# Interface chemistry of a minibinder against a Mucorales RNase III domain-containing protein

Target sequence: MRAFTQTIGVARRSFHCGRTLQDKKAASPSFNAEAVSQQLGVSFKTPNILQRALTHKSYEHGSVPSNERLAYLGARVLQLSACESGLTSSSLQDHVQEHTNLDRLAKKFDGLNLADGMQYHVPGPNMPPKIKATAVNAVVGAVYHDQGYAAAQEFVKKHVL

Starting binder sequence: SKAVELIMRYLEEDMDPDDALAEIREQGIDKKDVIAILEVLLGDDGAPPDERRASIKLRAALQ

Modelled complex:
């Protein structure tokens, strides 16, 4: 997307000013992509993809890129990976549901210690399980986007399934 | 599995169902595995309409 085409033919637009810097929270010292990356055991090549995977649509009133598309990709990778171990089961549907349901993914979120990297805004003191599950799916999607299916499959076998 | 890898490419690359079917035959992929996986995807109420349509088309081509 070249909407920002700083291509200089439109260089006078306000999106070139410091407003972008002031609107960004990710520059805060508390977000450490390297630490989260090491926690996950993944070195991402795509700029900011891990930060995006950990950004829920509620953050900053939806003004920053969020994890919805990454979560969709990750859910497919996760479901397909669960299918591989479940093809011999009496019910593939039940096998996949048991390994990919929302409550399970929320527990995996906690075990991965991702909370300090999350960017979200909802009422209440606790992160909703749906936000946790979406973030796990989005991290899987980030691995898939950055490194392909084989790497993502290995990641989910190790950390999620 | 070859079935899982095929389905992932089918959805990601927007493959023509006939091309996916040809690959299934060429690689000796078990049609029952492909159909079972497609049923899992079709059971997801959150699936986008385009994914549902693509899954239905490939399932139909396998029957």
């Amino acid at each position: 997307m070249r909407a920002f085409t700083q291509t200089i033919g439109v260089a006078r637009r306000s999106f070139h000013c410091g407003r972008t810097l002031q609107d960004k929270k990710a520059a805060s010292p508390s977000f450490n992509a390297e630490a989260v990356s090491q926690q996950l055991g993944v070195s991402f090549k795509t700029p900011n993809i891990l930060q995006r995977a950990l950004t829920h649509k509620s953050y900053e009133h939806g003004s920053v890129p969020s994890n919805e598309r990454l979560a969709y990709l990750g859910a497919r990778v996760l479901q397909l990976s669960a299918c591989e171990s479940g093809l011999t089961s009496s019910s593939l549907q039940d096998h996949v549901q048991e390994h990919t349901n929302l409550d399970r993914l929320a527990k995996k979120f906690d075990g991965l210690n991702l909370a300090d990297g999350m960017q979200y805004h909802v009422p209440g003191p606790n992160m909703p399980p749906k936000i946790k599950a979406t973030a796990v799916n989005a991290v899987v999607g980030a691995v898939y986007h950055d490194q392909g299916y084989a790497a993502a499959q290995e990641f989910v076998k190790k950390h999620v399934l | 599995s070859k079935a899982v890898e095929l389905i992932m490419r089918y959805l990601e690359e927007d493959m023509d169902p006939d091309d996916a079917l040809a690959e299934i035959r060429e690689q000796g992929i078990d049609k029952k595995d492909v159909i079972a996986i497609l049923e899992v995807l079709l059971g997801d109420d959150g699936a986008p309409p385009d994914e549902r349509r693509a899954s239905i088309k490939l399932r139909a081509a396998l029957q």

The target was an RNase III domain-containing protein from Mucorales, possibly a single domain of it. The 63-residue binder lay against a helical surface on which nonpolar residues, including Leu80, Cys83, Leu87, Leu92 and Val96, mixed with Tyr72, Arg76, Glu84, Tyr144 and Tyr149. All structures were model-generated, and effects on binding were predicted by scoring them, not measured.

Each variant was made from, and compared with, the best design so far, called the parent. Edits were always to the binder. Residues numbered above 63 belong to the target, and lower numbers to the binder unless stated otherwise.

## The loop before helix 4 and its flanking helices

The first variant changed proline 48 to glutamate, in the loop between binder helices 3 and 4, where the proline had rested against Tyr72. The modelled interaction got stronger, and this variant became the parent. Glu48 kept that packing and added a backbone hydrogen bond to Tyr72 and a salt bridge with Arg69. Charge pairing probably helped, although the binder also shifted, bringing Leu11 to the target's Met1 and the Glu39 backbone to Gln93.

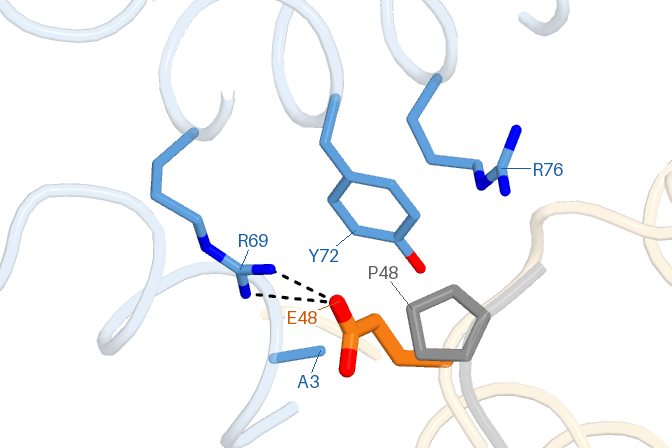
Proline 48 (gray) to glutamate (orange), with target residues in blue, including Arg69, Tyr72 and Arg76. In every panel, a dashed line is a polar contact in that particular model; the discussion ignores those that don't recur across predictions.

In helix 3, alanine 36 to serine was paired with glutamate 39 to glutamine. Ala36 had grazed Leu92, and Glu39 had made the backbone hydrogen bond to Gln93. The score was essentially unchanged, and the parent was kept. Ser36 and Gln39 only brushed the same partners, suggesting that these peripheral contacts contributed little.

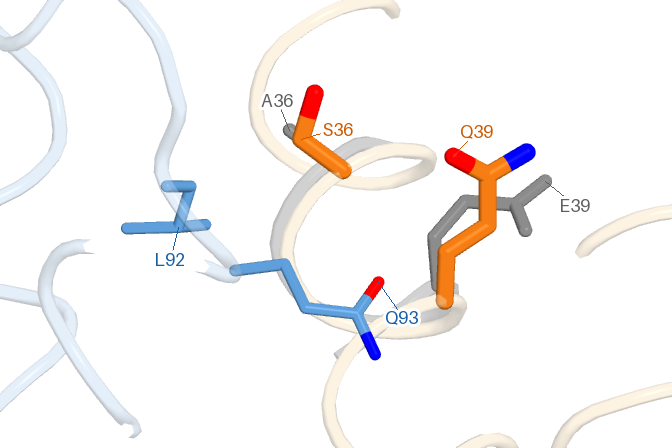
Glutamate 39 to glutamine and alanine 36 to serine, beside target Leu92 and Gln93.

The next variant combined aspartate 33 to phenylalanine, glycine 46 to phenylalanine, glutamate 48 to valine and glutamate 51 to methionine. Asp33 had touched Leu87, Gly46 had skirted Tyr72 and Arg76, and Glu48 and Glu51 had paired with Arg69 and Arg76, respectively. The combination was computed to be highly unfavorable. No reliable pose emerged, so the removal of both acidic partners was only a possible explanation.

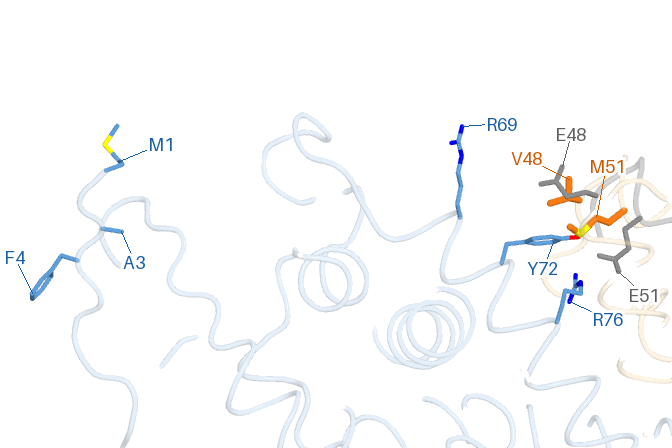
Glutamate 51 to methionine and glutamate 48 to valine, near target Arg69, Tyr72 and Arg76.

## Helices 1 and 2 and the surface around Arg76

Methionine 8 to histidine was tried with glutamate 51 to glutamine. Met8, in helix 1, had contacted target Phe4, Leu80, Tyr144 and Tyr149, while Glu51, in helix 4, had bonded to Tyr72 and Arg76. This variant far outperformed the parent in silico and replaced it. His8 lay against the two tyrosines, and Gln51 scarcely reached Arg76. A polar ring may suit those tyrosines, but the sparser contacts did not explain the gain, and neither edit was tested alone.

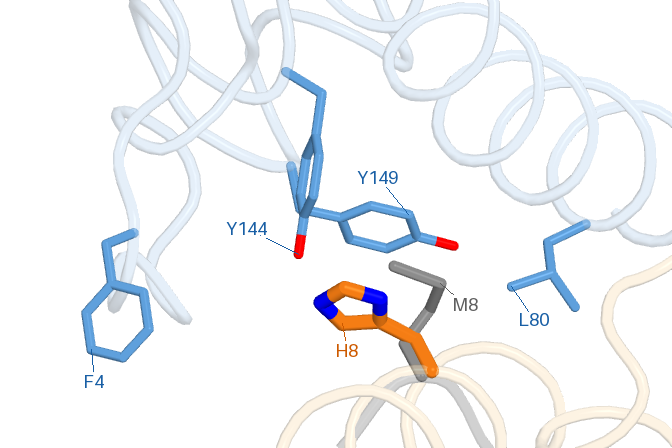
Methionine 8 to histidine, among target Phe4, Leu80, Tyr144 and Tyr149.

Proline 17 to glutamate altered a helix 2 residue with no persistent target contact. The result was expected to be a much weaker binder. Glu17 had no lasting partner either, so the contacts offered no explanation. The proline may have helped to start its helix and shape the binder.

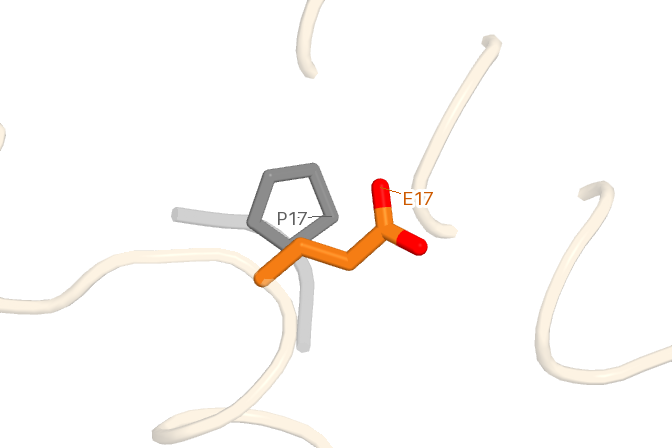
Proline 17 to glutamate, with no target residue near enough to be drawn.

Four edits then came together: glutamate 12 to phenylalanine, aspartate 14 to glycine, glycine 43 to serine and alanine 47 to leucine. Of the old residues, only Glu12 in helix 1 had steadily engaged the target, through a salt bridge with Arg76 and a hydrogen bond and packing with Tyr144. The variant was superior by the score, and all four edits were carried forward. Phe12 packed against Leu73 and Arg76, Ser43 hydrogen-bonded to Gln93, and Gln51 engaged Tyr72, whereas Leu47 made only glancing contact and Gly14 none that lasted. The added nonpolar packing and hydrogen bonds may both have contributed.

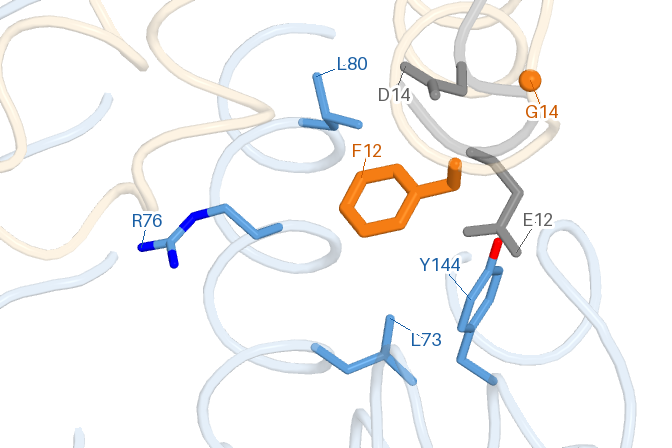
Glutamate 12 to phenylalanine and aspartate 14 to glycine, with target Leu73, Arg76, Leu80 and Tyr144.

## The acidic loop and the helical binding face

Aspartate 44 to proline and glutamate 48 to leucine both fell in the loop. Asp44 had formed a salt bridge with Arg76 and a hydrogen bond with Gln79, and Glu48 had held Arg69 and Tyr72. The modelled interaction got much weaker. Neither replacement kept a steady contact, consistent with this arginine-bearing surface preferring acidic partners.

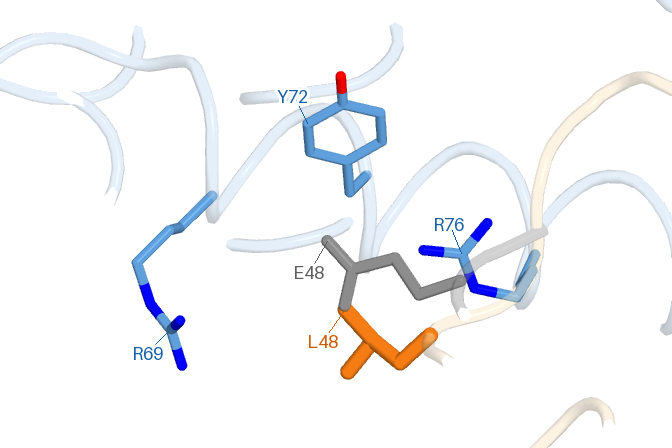
Glutamate 48 to leucine, opposite target Arg69, Tyr72 and Arg76.

Histidine 8 to serine accompanied aspartate 33 to threonine. In this parent, His8 hydrogen-bonded to Tyr144 besides packing against it and Tyr149, and Asp33 leaned on Leu87. The pair underperformed in silico. Ser8 retained only Tyr149, and Thr33 hardly met Leu87. New contacts from Ser1 and Phe12 apparently did not make up for the losses.

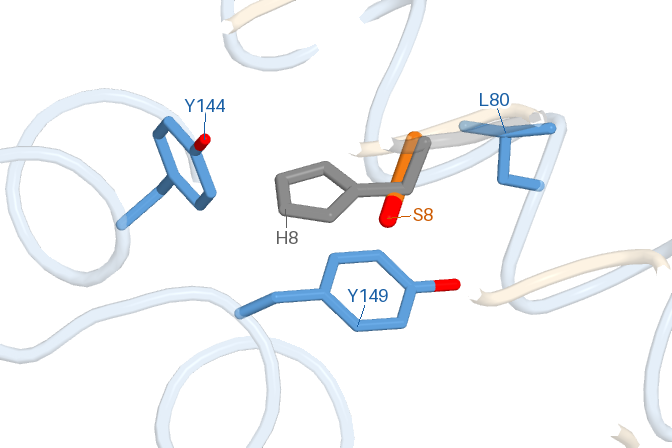
Histidine 8 to serine, beside target Leu80, Tyr144 and Tyr149.

Valine 4 to leucine was combined with aspartate 44 to alanine. Val4, in helix 1, had sat against Leu80, Cys83 and Glu84, while Asp44 had linked Arg76 and Gln79. By the score, this variant was far inferior. Leu4 lost Cys83, Ala44 could make neither polar interaction, and Leu41 came away from Gln79 and Leu80. Either edit could have been responsible.

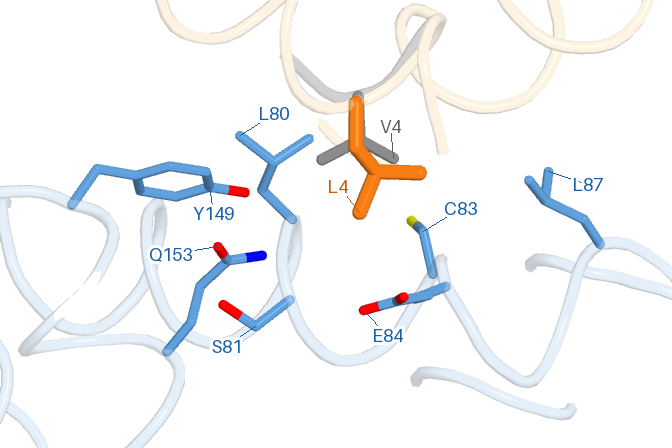
Valine 4 to leucine, with target residues including Leu80, Cys83 and Glu84.

Aspartate 44 to glutamate, made alone, lengthened the partner of Arg76 and Gln79 by one methylene group. The edit was computed to be strongly unfavorable. Glu44 lost the salt bridge and merely brushed Gln79 and Gln97, while Gln51 released Tyr72. Because the charge was unchanged, the position appeared to depend on exactly where its carboxylate was held.

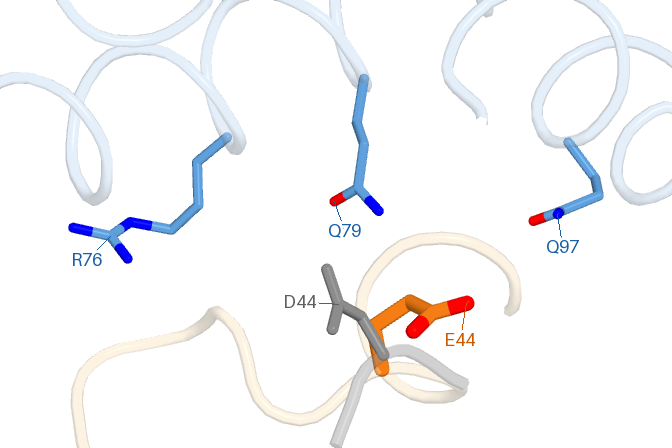
Aspartate 44 to glutamate, near target Arg76, Gln79 and Gln97.

Another variant carried histidine 8 to tyrosine, isoleucine 37 to tryptophan, valine 40 to isoleucine and serine 43 to asparagine. His8 had met Tyr144 and Tyr149. Along helix 3, Ile37 had covered Cys83 and Leu87, Val40 had nestled among Cys83, Leu92, Gln93 and Val96, and Ser43 had bonded to Gln93. A much weaker binder was predicted, and it could not be placed with confidence. Every replacement was larger, so crowding was a plausible cause.

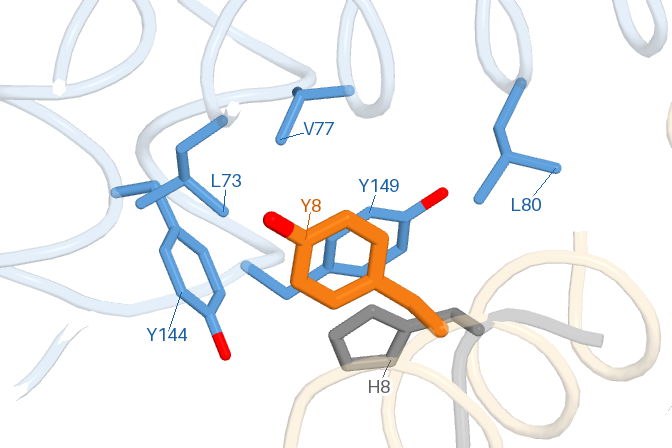
Histidine 8 to tyrosine, with target Leu73, Val77, Leu80, Tyr144 and Tyr149.

Histidine 8 to asparagine was joined by aspartate 33 to phenylalanine, glutamate 39 to histidine and glutamate 48 to leucine. The old residues had contacted, in order, Tyr144 and Tyr149, Leu87, Gln93, and Arg69 and Tyr72. This set underperformed by a wide margin in silico. Asn8 preserved the hydrogen bond to Tyr144 and Phe33 reached Leu87, but His39 only grazed Gln93, Leu48 disengaged, and Ile37 lost Leu87. The missing Arg69 salt bridge was again a likely contributor.

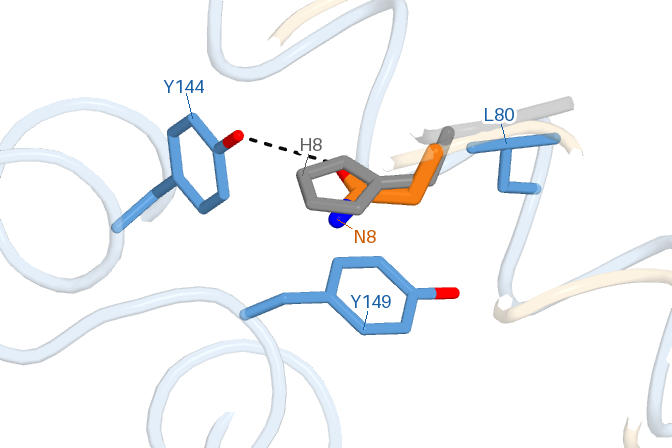
Histidine 8 to asparagine, beside target Leu80, Tyr144 and Tyr149.

Aspartate 44 to threonine and glutamate 48 to aspartate changed the loop's partners for Arg76 and Arg69. The modelled interaction weakened greatly. Thr44 made only faint contact with Gln79, and Asp48 kept just the backbone hydrogen bond to Tyr72. Both salt bridges were gone, presumably because threonine lacked the charge and aspartate the reach.

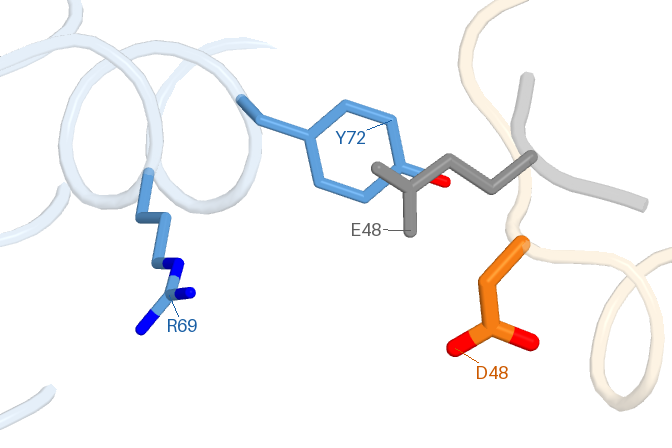
Glutamate 48 to aspartate, opposite target Arg69 and Tyr72.

## The Cys83 patch and the surrounding surface

Valine 40 to leucine was a single edit to the residue seated among Cys83, Leu92, Gln93 and Val96. The variant was expected to bind far more weakly. Leu40 kept all of these except Cys83, while Leu41 lost Leu80 and Gln51 lost Tyr72. The longer side chain probably changed how helix 3 sat, suggesting that shape mattered here as well as hydrophobicity.

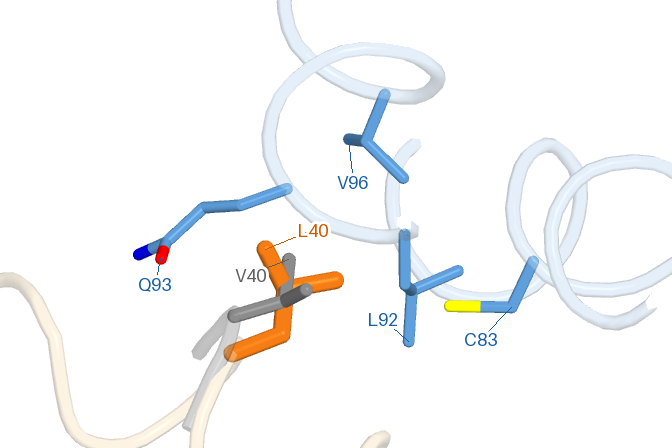
Valine 40 to leucine, among target Cys83, Leu92, Gln93 and Val96.

Serine 1 to tryptophan, valine 4 to glutamate, aspartate 33 to tyrosine and alanine 36 to leucine were introduced together. The Ser1 backbone had bonded to Glu84, Val4 had met Leu80, Cys83 and Glu84, Asp33 had touched Leu87, and Ala36 had grazed Leu92. The outcome was far inferior by the score. The binder moved, and of the new residues only Leu36 made even slight contact, with the target's Lys57. A carboxylate near Glu84, the added bulk, or both may have dislodged it.

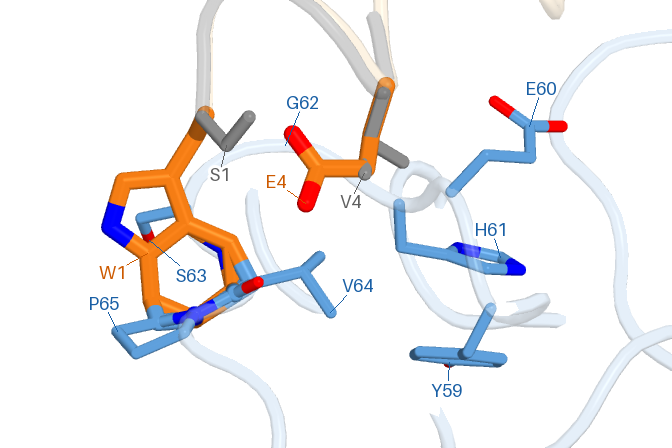
Valine 4 to glutamate and serine 1 to tryptophan, with the old binder superimposed on the new pose near target Tyr59 through Pro65.

Glycine 46 to tyrosine added a side chain where the loop had lightly touched Tyr72 and Arg76. This edit was computed to be unfavorable. Tyr46 packed against Tyr72, Ala75, Arg76 and Gln79 and made backbone hydrogen bonds, but Asp44 lost its salt bridge and Leu41 its packing. The new contacts seemed to be worth less than those they displaced.

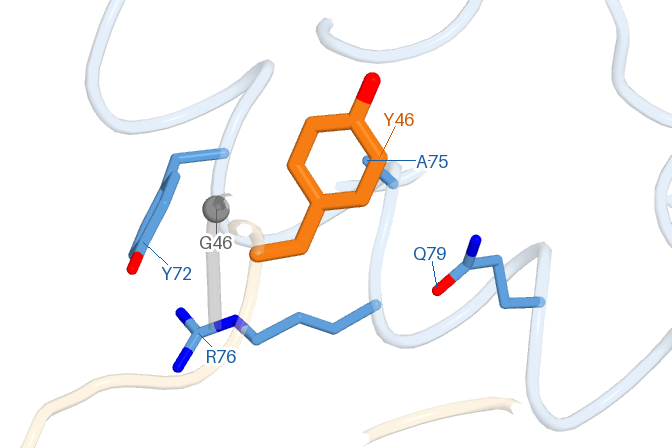
Glycine 46 to tyrosine, with the old binder superimposed on the new pose beside target Tyr72, Ala75, Arg76 and Gln79.

Valine 4 to phenylalanine came with histidine 8 to isoleucine, glutamate 39 to aspartate and valine 40 to serine. Both valines had bordered Cys83, His8 had engaged Tyr144 and Tyr149, and the Glu39 backbone had bonded to Gln93. In silico, the variant fell far below the parent. Phe4 extended to Leu87 and Tyr149, Ile8 packed without a hydrogen bond, Asp39 lost contact, and Ser40 bonded to Gln79 in place of its nonpolar neighbors. Asp33 and Ile37 also lost their packing, so a loosened helix 3 may have outweighed the gains.

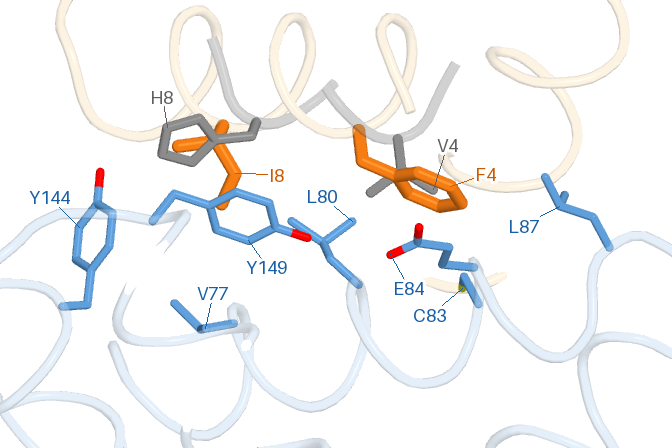
Valine 4 to phenylalanine and histidine 8 to isoleucine, with target residues including Leu80, Cys83, Tyr144 and Tyr149.

Leucine 41 to methionine was paired with glutamine 51 to proline. Leu41 had lain against Gln79 and Leu80, and Gln51 had packed and hydrogen-bonded with Tyr72. Predicted binding stayed about level, and the parent was retained. In a shifted pose, Met41 met Arg76, Pro51 met the target's Ile8, and Ile7 and Phe12 gained packing around Leu80, which perhaps offset the lost contacts.

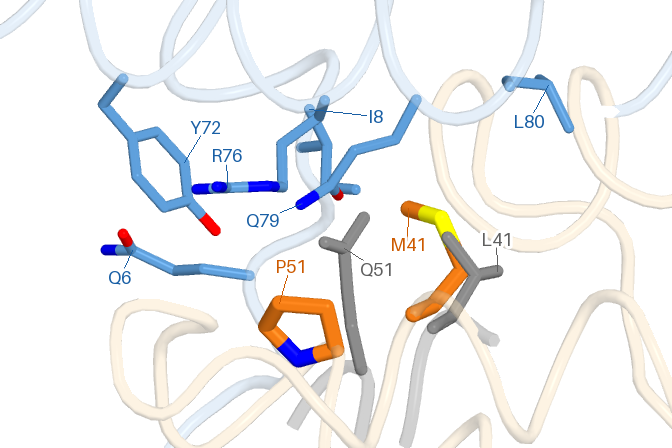
Glutamine 51 to proline and leucine 41 to methionine, with target residues including Ile8, Tyr72, Arg76, Gln79 and Leu80.

Valine 4 to asparagine and valine 40 to tryptophan replaced the two valines beside Cys83. The modelled interaction became much weaker. Asn4 hydrogen-bonded to Tyr149, Gln153 and the Leu80 backbone, and Trp40 added Gln79 to the valine's contacts. However, Leu41 and Asp44 lost Gln79, and Phe12 lost Leu73. The large ring may have displaced its neighbors, and burying a polar amide may have carried its own cost.

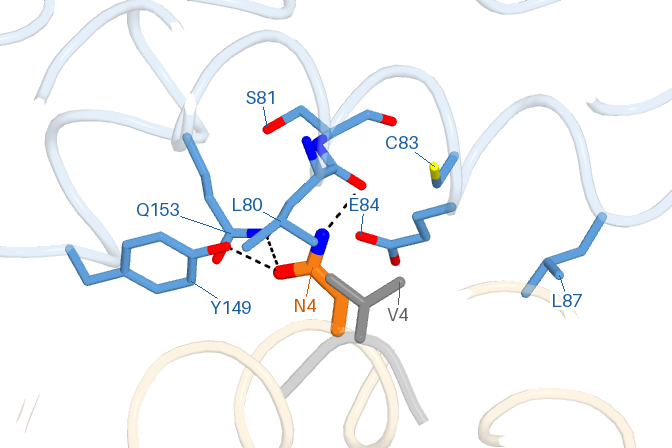
Valine 4 to asparagine, with target residues including Leu80, Glu84, Tyr149 and Gln153.

## The interface as a whole

The best design was the sixth variant, which had a confidently modelled interface and was expected to be a far stronger binder than the start. It had accumulated His8, Phe12, Gly14, Ser43, Leu47, Glu48 and Gln51.

Final binder sequence: SKAVELIHRYLFEGMDPDDALAEIREQGIDKKDVIAILEVLLSDDGLEPDQRRASIKLRAALQ

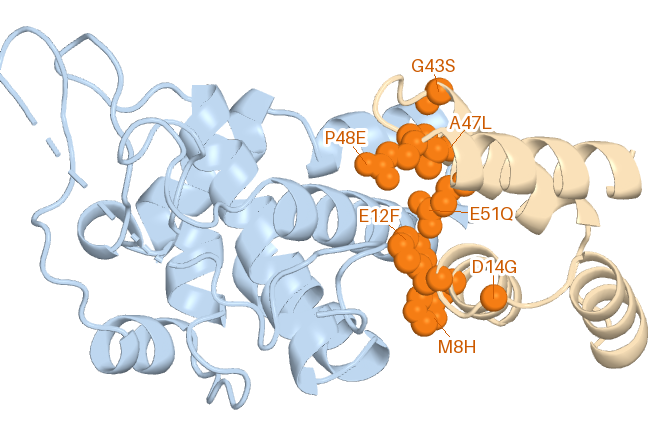
The final complex, with the target in pale blue, the binder in pale orange and side chains that differ from the start as orange spheres.

The predictions favored a binder with two precisely placed acids: a short aspartate at position 44 for Arg76 and Gln79, and a longer glutamate at 48 for Arg69. On the nonpolar patch they favored compact, branched side chains, most clearly Val40, with Val4 and Ile37 supported only by combined edits. The preferred design also offered histidine at 8 to Tyr144 and Tyr149, phenylalanine at 12 to Leu73 and Arg76, and serine at 43 to Gln93, although none of these was isolated.

Positions 36, 39, 41 and 51 tolerated certain paired replacements. The predictions argued against resizing or neutralizing the two loop acids, placing larger or polar residues at 4 and 40, and exchanging Pro17 for glutamate despite its distance from the target. They also disfavored extra contacts, such as those of tyrosine at 46, that came at the expense of the Asp44 salt bridge and the packing of helix 3.